Designing a minibinder against a cyanobacterial nucleotidyltransferase domain

The target is a polymerase beta nucleotidyltransferase domain-containing protein from Cyanophyceae.

Target sequence: MQSYILGARAREKVQLAQLKQRQNQGLEIAKQAAKLLRQEFGATRVILFGSMLKPHIHKNSDIDLAVWNLPKSDYFQAVGKLQGLSEFEIDLIEPDKAPAYIIEAIAQGIEI

Starting binder sequence: SLEELIAELRAEVAELVAEFKETGDREEFIEAMYEVLYEYLDKGMDNPGDYKKMIRAFRALYDEFINQ

In silico complex, binder last:
Amino acid sequence: MQSYILGARAREKVQLAQLKQRQNQGLEIAKQAAKLLRQEFGATRVILFGSMLKPHIHKNSDIDLAVWNLPKSDYFQAVGKLQGLSEFEIDLIEPDKAPAYIIEAIAQGIEI
Amino acid sequence: SLEELIAELRAEVAELVAEFKETGDREEFIEAMYEVLYEYLDKGMDNPGDYKKMIRAFRALYDEFINQ
């Protein structure tokens, strides 16, 4: 009884540490993505929002980015380059075309 | 429903890809795909989760058909 309970608690602690490490990796990828959007595509502002800002993420948590002043002809090229940065799923969202419920979610984000 | 919209989106993307394969006009294809994306984002998405799922569905379709 006690030994497998202690083993379960140890496995949980390791899992939480791995998710935290993954979250830190995701935050670094988000910063790289924002730099790429500004430097290669002329974006003027990038906000990280959504699950990367939660206290704890899931293994499948994505990177949610809001971008301003991305030319529409470059949208798919930008998405492709962002997906090439890592294995994280990156959602690229354009606030000036977004409905109010998306704008509200972005408002809880951080500029990066 | 979101699944029904994604099925409709798949059909529209397939038509645009078929046209692109005939014409070879990449610029016109890109503009048409961008227009279709926002057409479907306007169709009844009412929360951030579904909005992001539609964006991802579109990206997956784009990658499936154009980058194969």

All structures and binding effects here are computed, not measured, and reflect how a structure prediction model judges the interface.

Problem: With the starting binder as the baseline, what do its mutations Y34S, L37V and R59Q do?

Solution: The mutant is expected to be a much weaker binder and is dropped. It cannot be placed reliably on the target. In the baseline, Tyr34 lies against the target's Lys72, Tyr75, Phe76 and Lys97 and hydrogen-bonds to Glu94, while Leu37 meets Tyr75 and Arg59 pairs with Glu89. Shortening all three side chains probably removes too much support.

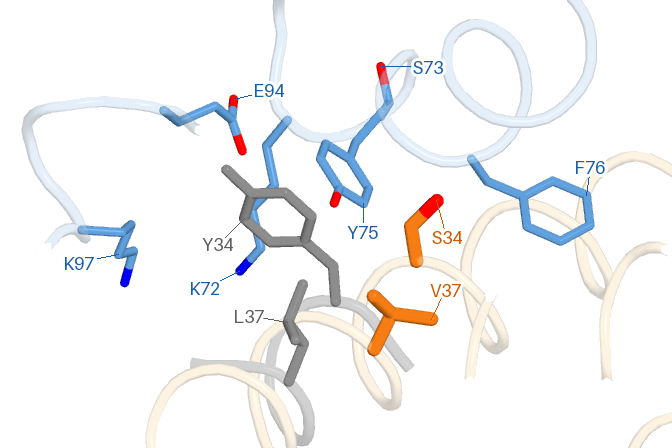
Y34S and L37V near target Tyr75, Phe76 and Glu94, with old side chains gray, new ones orange and target residues blue. These views use one predicted model apiece and draw its polar contacts as dashes; the text goes by what most predictions agree on, which may be fewer bonds.

Problem: How does the binder respond to E31L, P48W and I55K?

Solution: A stronger binder is expected, and this becomes the baseline. In helix 3, Pro48 touched the target's Tyr101 and Ile102, whereas Trp48 spreads across Phe49, Asp64, Ile93 and Ile102. Lys55 hydrogen-bonds to the target's Tyr75 and Leu92 backbone, which Ile55 only grazed. Leu31 in helix 2 adds contact with target Ser73. More buried surface and new hydrogen bonds may both help, but the credit cannot be divided.

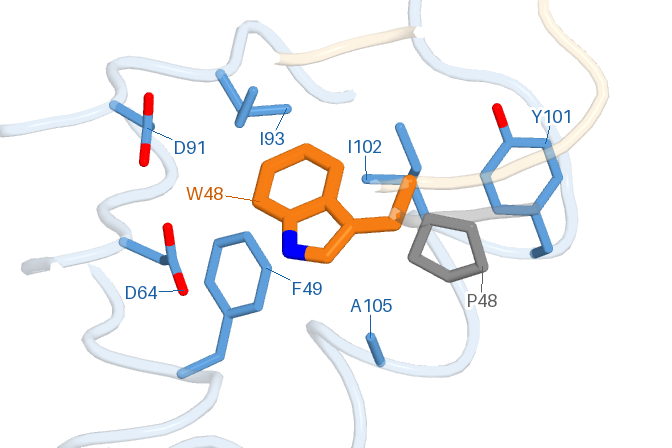
P48W among target Phe49, Asp64, Ile93 and Ile102.

Problem: What follows from W48Q, R56K and Y62P?

Solution: This mutant is expected to bind much more weakly, so the baseline stays. Gln48 reaches only the target's Tyr101 and Ile102. Lys56 loses the arginine's salt bridges to Asp62, Glu89 and Asp91, and Pro62 gives up target Phe76. Proline may also distort helix 3.

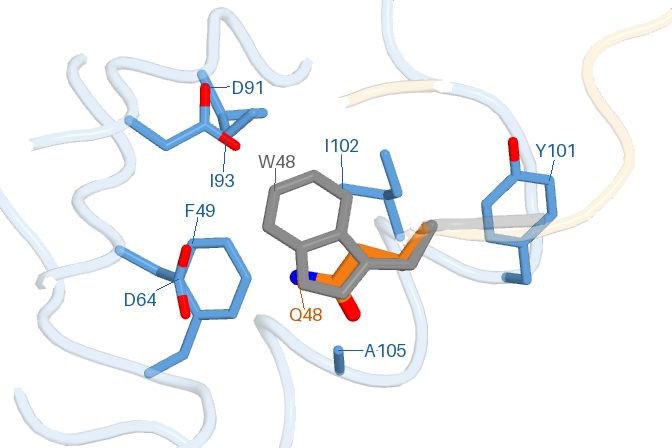
W48Q near target Phe49, Ile93, Tyr101 and Ile102.

Problem: What about M45L and N47Y in the binder's loop, together with Y62D?

Solution: The expectation is a far weaker binder, which is set aside. Both loop positions lose their backbone hydrogen bonds to target Tyr101, perhaps because the loop shifts. Asp62 no longer touches the target's Phe76, whose nonpolar ring is a poor partner for a charge.

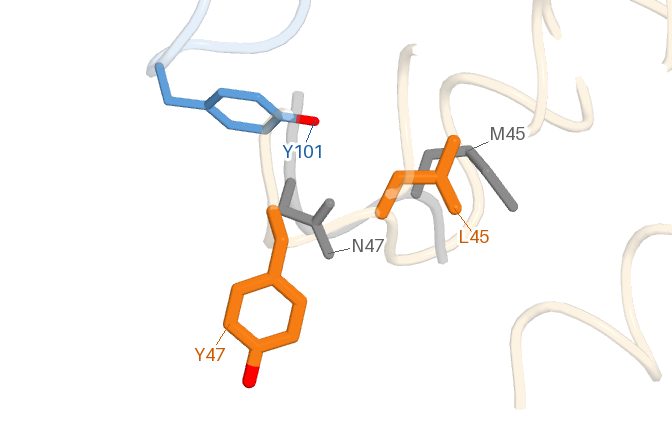
M45L and N47Y beside target Tyr101.

Problem: How do W48S and Y51F fare?

Solution: Together they are expected to make a much weaker binder and are not kept. Ser48 gives up the tryptophan's broad contact and merely brushes target Tyr101. Phe51 retains the target's Ile93 and Pro99 but loses Ile102. Uncovering this largely hydrophobic patch is a plausible cause, though neither mutation is tested alone.

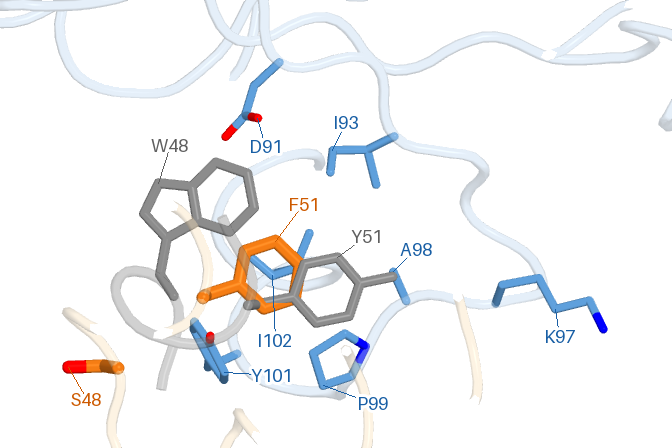
W48S and Y51F near target Ile93, Pro99, Tyr101 and Ile102.

Problem: What does Y38R do in helix 2?

Solution: A weaker binder is expected, and Tyr38 stays. The tyrosine hydrogen-bonds to target Glu94 and rests against Lys97. Arginine still meets Lys97, bonding to its backbone, but loses Glu94. That loss, or a positive charge beside the lysine, may account for the decline.

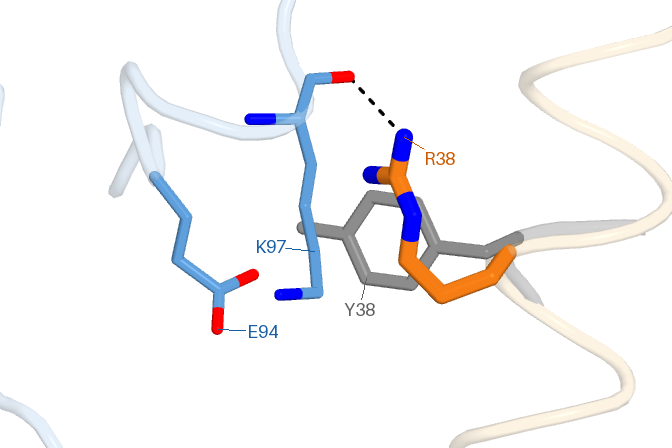
Y38R beside target Glu94 and Lys97.

Problem: What happens with G44V, at the end of helix 2?

Solution: The mutant is expected to be a stronger binder and becomes the baseline. Neither glycine nor valine makes lasting contact with the target, so the effect seems indirect, perhaps through a stiffer approach to the loop. Binder Met45 gains target Pro99. Trp48 leaves Phe49 and Asp64 for Tyr101 and forms a backbone hydrogen bond there, while Asn47 loses its own.

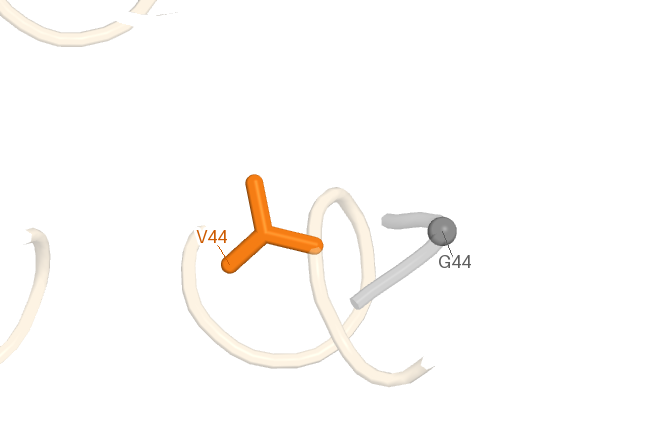
G44V, with no target residue close enough to draw.

Problem: How does the combination L37F, Y38E and Y62R perform?

Solution: It is expected to be a far weaker binder and is discarded. No dependable bound arrangement emerges, so any explanation is tentative. Phe37 could crowd the target's Tyr75 and Phe76, where leucine fits. Glu38 could repel target Glu94, and Arg62 replaces a ring that rested on Phe76 with a charged chain.

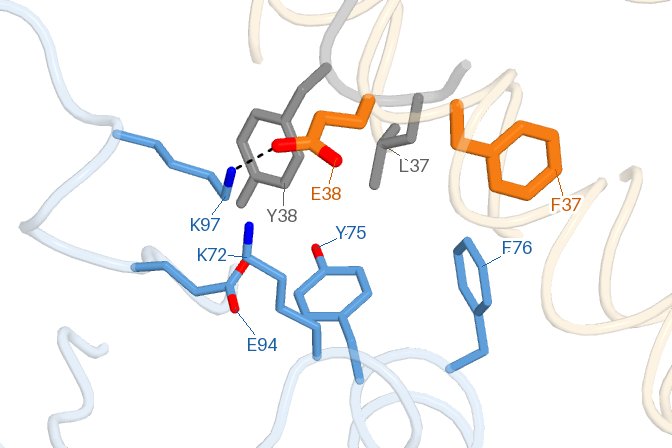
L37F and Y38E near target Tyr75, Phe76, Glu94 and Lys97.

Problem: What is the effect of R59G and Y62N in helix 3?

Solution: Binding is expected to be weaker, leaving the baseline in place. Arg59 lay along the target's Val79 and Gln83 and formed a salt bridge with Glu89, while Tyr62 covered Phe76. Neither small replacement holds on to the target, and glycine may also loosen the helix.

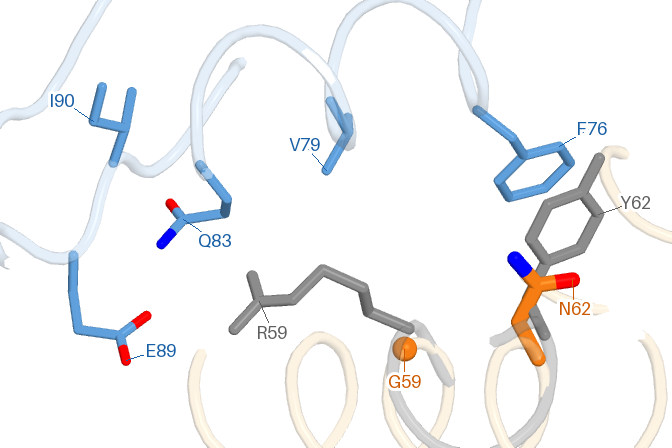
R59G and Y62N near target Phe76, Val79, Gln83 and Glu89.

Problem: Where do M33Q, K52E and F58E lead?

Solution: They give what is expected to be a much weaker binder, which is rejected. Its position on the target is uncertain. The baseline's Met33 and Phe58 both press against target Phe76, and Lys52 forms salt bridges with Asp62 and Asp64. The mutations would put polar groups around the ring and an acid among acids, both likely unfavorable.

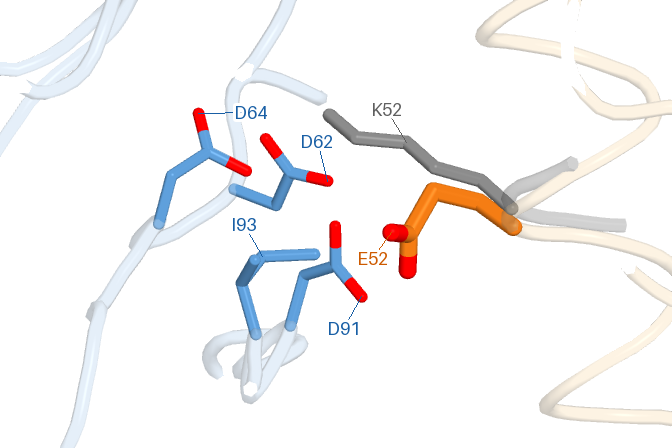
K52E, laid onto the earlier design's pose, near target Asp62, Asp64 and Asp91.

Problem: How does Y38H compare with the baseline?

Solution: It is expected to bind about as well, and the baseline is retained. Like tyrosine, histidine hydrogen-bonds to target Glu94 and lies against Lys97. Set beside the arginine result, this suggests that position 38 suits a ring able to donate a hydrogen bond to Glu94.

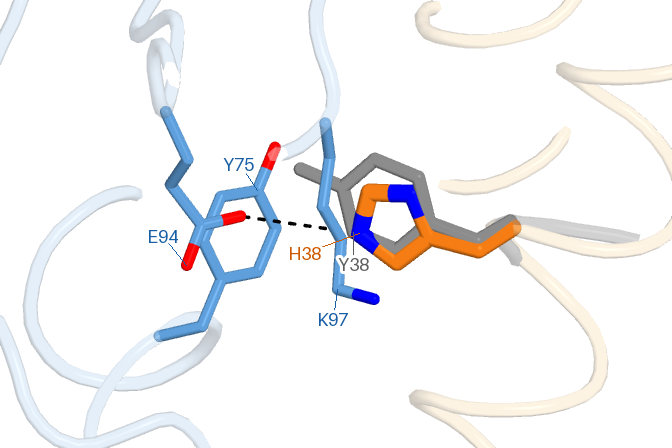
Y38H beside target Tyr75, Glu94 and Lys97.

Problem: And Y38H combined with E27Q and I66M?

Solution: No real change in binding is expected, so none is adopted. His38 again keeps the tyrosine's partners, and positions 27 and 66 have no persistent target contact before or after. A salt bridge appears between binder Glu35 and target Lys72, without evident benefit.

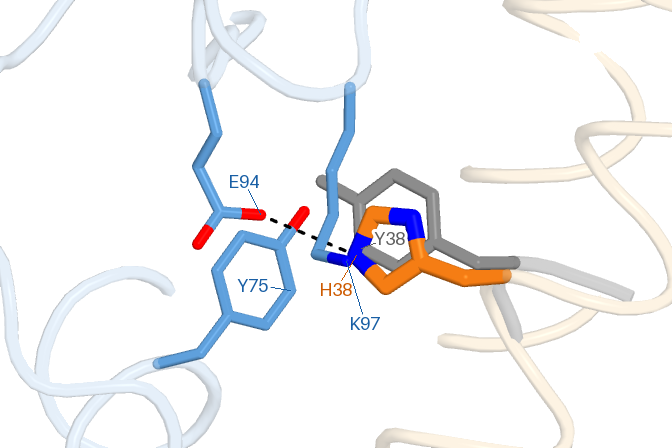
Y38H in the combined mutant, near target Glu94 and Lys97.

Problem: What does N47G do in the loop?

Solution: This is expected to be a weaker binder and is not carried forward. Gly47 makes a backbone hydrogen bond to target Tyr101, which Asn47 only skimmed, but the binder's Met45 and Trp48 lose theirs. The flexible glycine may let the loop settle less favorably.

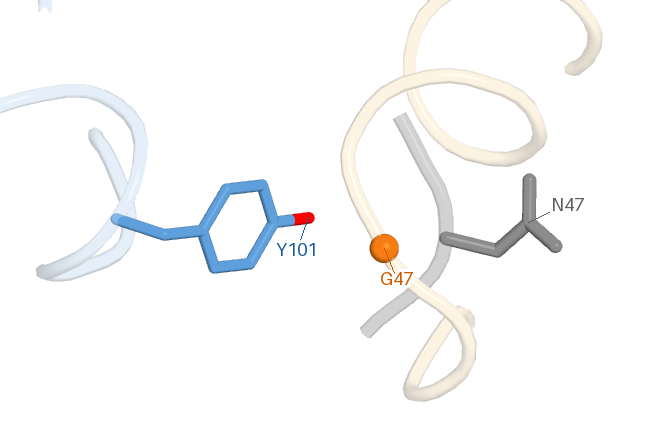
N47G beside target Tyr101.

Problem: What comes of the loop mutations M45K and N47S?

Solution: The pair is expected to give a stronger binder and forms the new baseline. Lys45 keeps the methionine's contact with target Pro99 and backbone bond to Tyr101, and Ser47 remains peripheral. Nearby, Trp48 trades the target's Ile93 for Phe49 and Ala105, and Tyr51 regains Ile102. Similar shifts accompanied N47G, but here the backbone bonds to Tyr101 survive, which may be the difference.

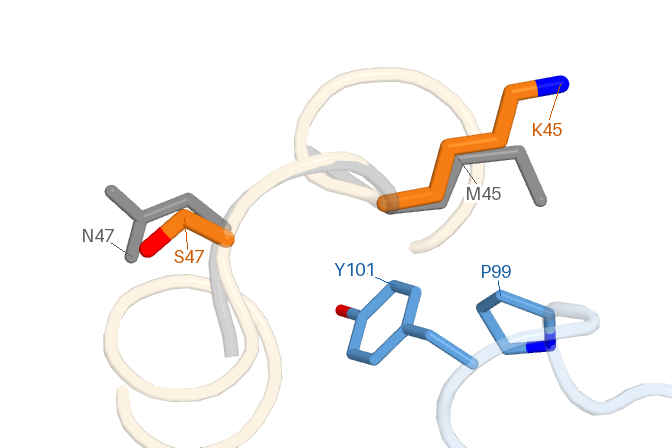
M45K and N47S near target Pro99 and Tyr101.

Problem: How do Y34I, K45R and Y51F affect binding?

Solution: A much weaker binder is expected, and the baseline holds. Arg45 and Phe51 preserve their predecessors' contacts. Ile34 keeps the target's Lys72 and Phe76 but loses Tyr75, Lys97 and the hydrogen bond to Glu94. That makes it the likeliest cause, although it is not isolated.

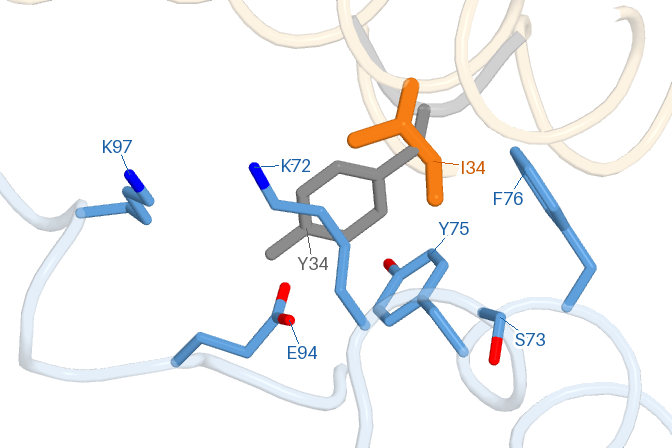
Y34I among target Lys72, Tyr75, Phe76, Glu94 and Lys97.

Problem: What is the result of K52M and R56A?

Solution: The mutant is expected to be a weaker binder and is left behind. Met52 still touches target Asp91 but cannot form the lysine's salt bridges to Asp62 and Asp64. Ala56 loses the arginine's bridge to Asp62. This acidic patch appears to prefer positive partners.

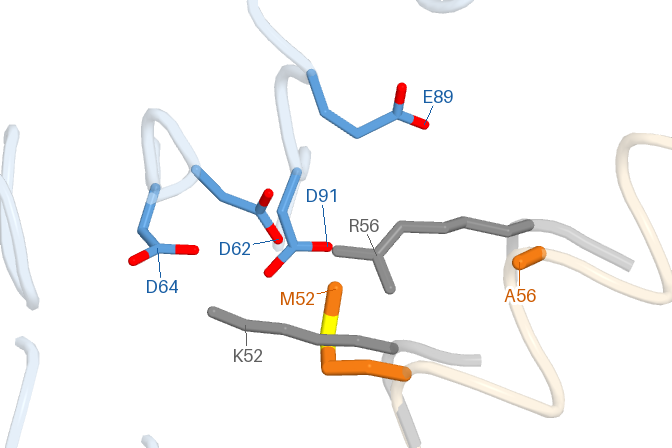
K52M and R56A facing target Asp62, Asp64, Glu89 and Asp91.

Problem: What do I30T, D46L and Y62M bring?

Solution: Far weaker binding is expected, so they are dropped. Thr30 still meets target Ser73, and Met62 still meets Phe76. Leu46 gains a backbone hydrogen bond to target Tyr101 as Lys45 and Trp48 lose theirs. This resembles N47G, but the contacts do not fully explain so large a decline.

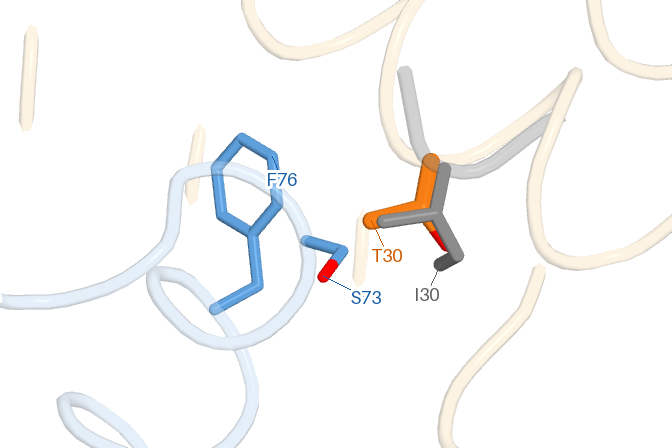
I30T near target Ser73 and Phe76.

Problem: How does the binder fare with K45I, S47D and Y62H?

Solution: It is expected to be a weaker binder, and the baseline stands. The mutated positions keep their target partners, including Phe76 for His62. However, Trp48 slips from the target's Phe49 and Ala105 back to Ile93, and Tyr51 loses Ile102. Reversing that earlier shift may contribute.

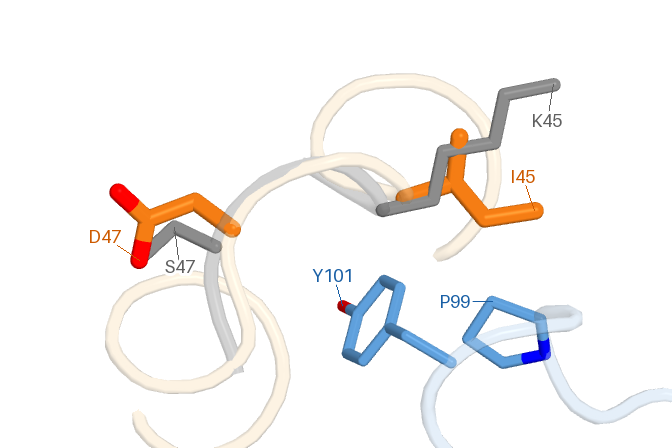
K45I and S47D near target Pro99 and Tyr101.

The best design overall carries E31L, G44V, M45K, N47S, P48W and I55K. It is expected to be a much stronger binder than the start, and its interface is predicted with confidence.

Final binder sequence: SLEELIAELRAEVAELVAEFKETGDREEFILAMYEVLYEYLDKVKDSWGDYKKMKRAFRALYDEFINQ

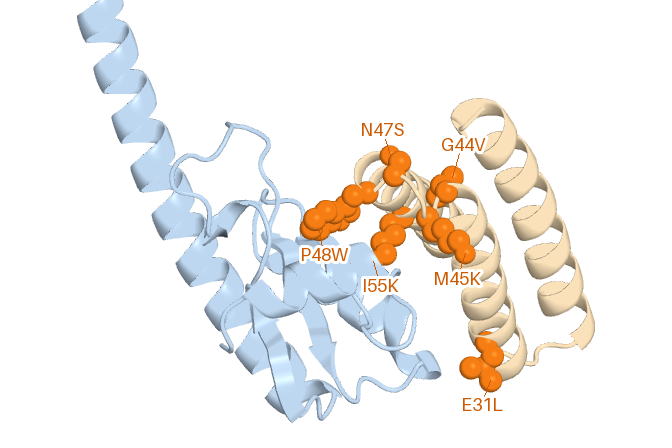
The whole final complex, with the target pale blue, the binder pale orange and side chains that differ from the start as orange spheres.

The predictions favor hydrophobic cover for the target's Tyr75 and Phe76, supplied by the binder's Met33, Tyr34, Leu37, Phe58 and Tyr62. Target Glu94 suits hydrogen-bonding rings, with tyrosine at binder position 34 and tyrosine or histidine at 38. Binder Trp48 and Tyr51 provide large aromatic surfaces for the patch around target Phe49, Pro99, Tyr101 and Ile102. Beside them, Val44, Lys45 and Ser47 go with a loop shape that preserves backbone bonds from positions 45 and 48 to Tyr101. Facing the target's Asp62, Asp64 and Asp91, the predictions favor the positive Lys52, Lys55 and Arg56, with Arg59 reaching toward Val79.

They disfavor arginine at 38 and glycine at 47. On the less direct evidence of combined mutations, they also argue against shrinking Tyr34 or Trp48, replacing Tyr62, placing charges against target Phe76, and neutralizing or reversing the positive face of helix 3.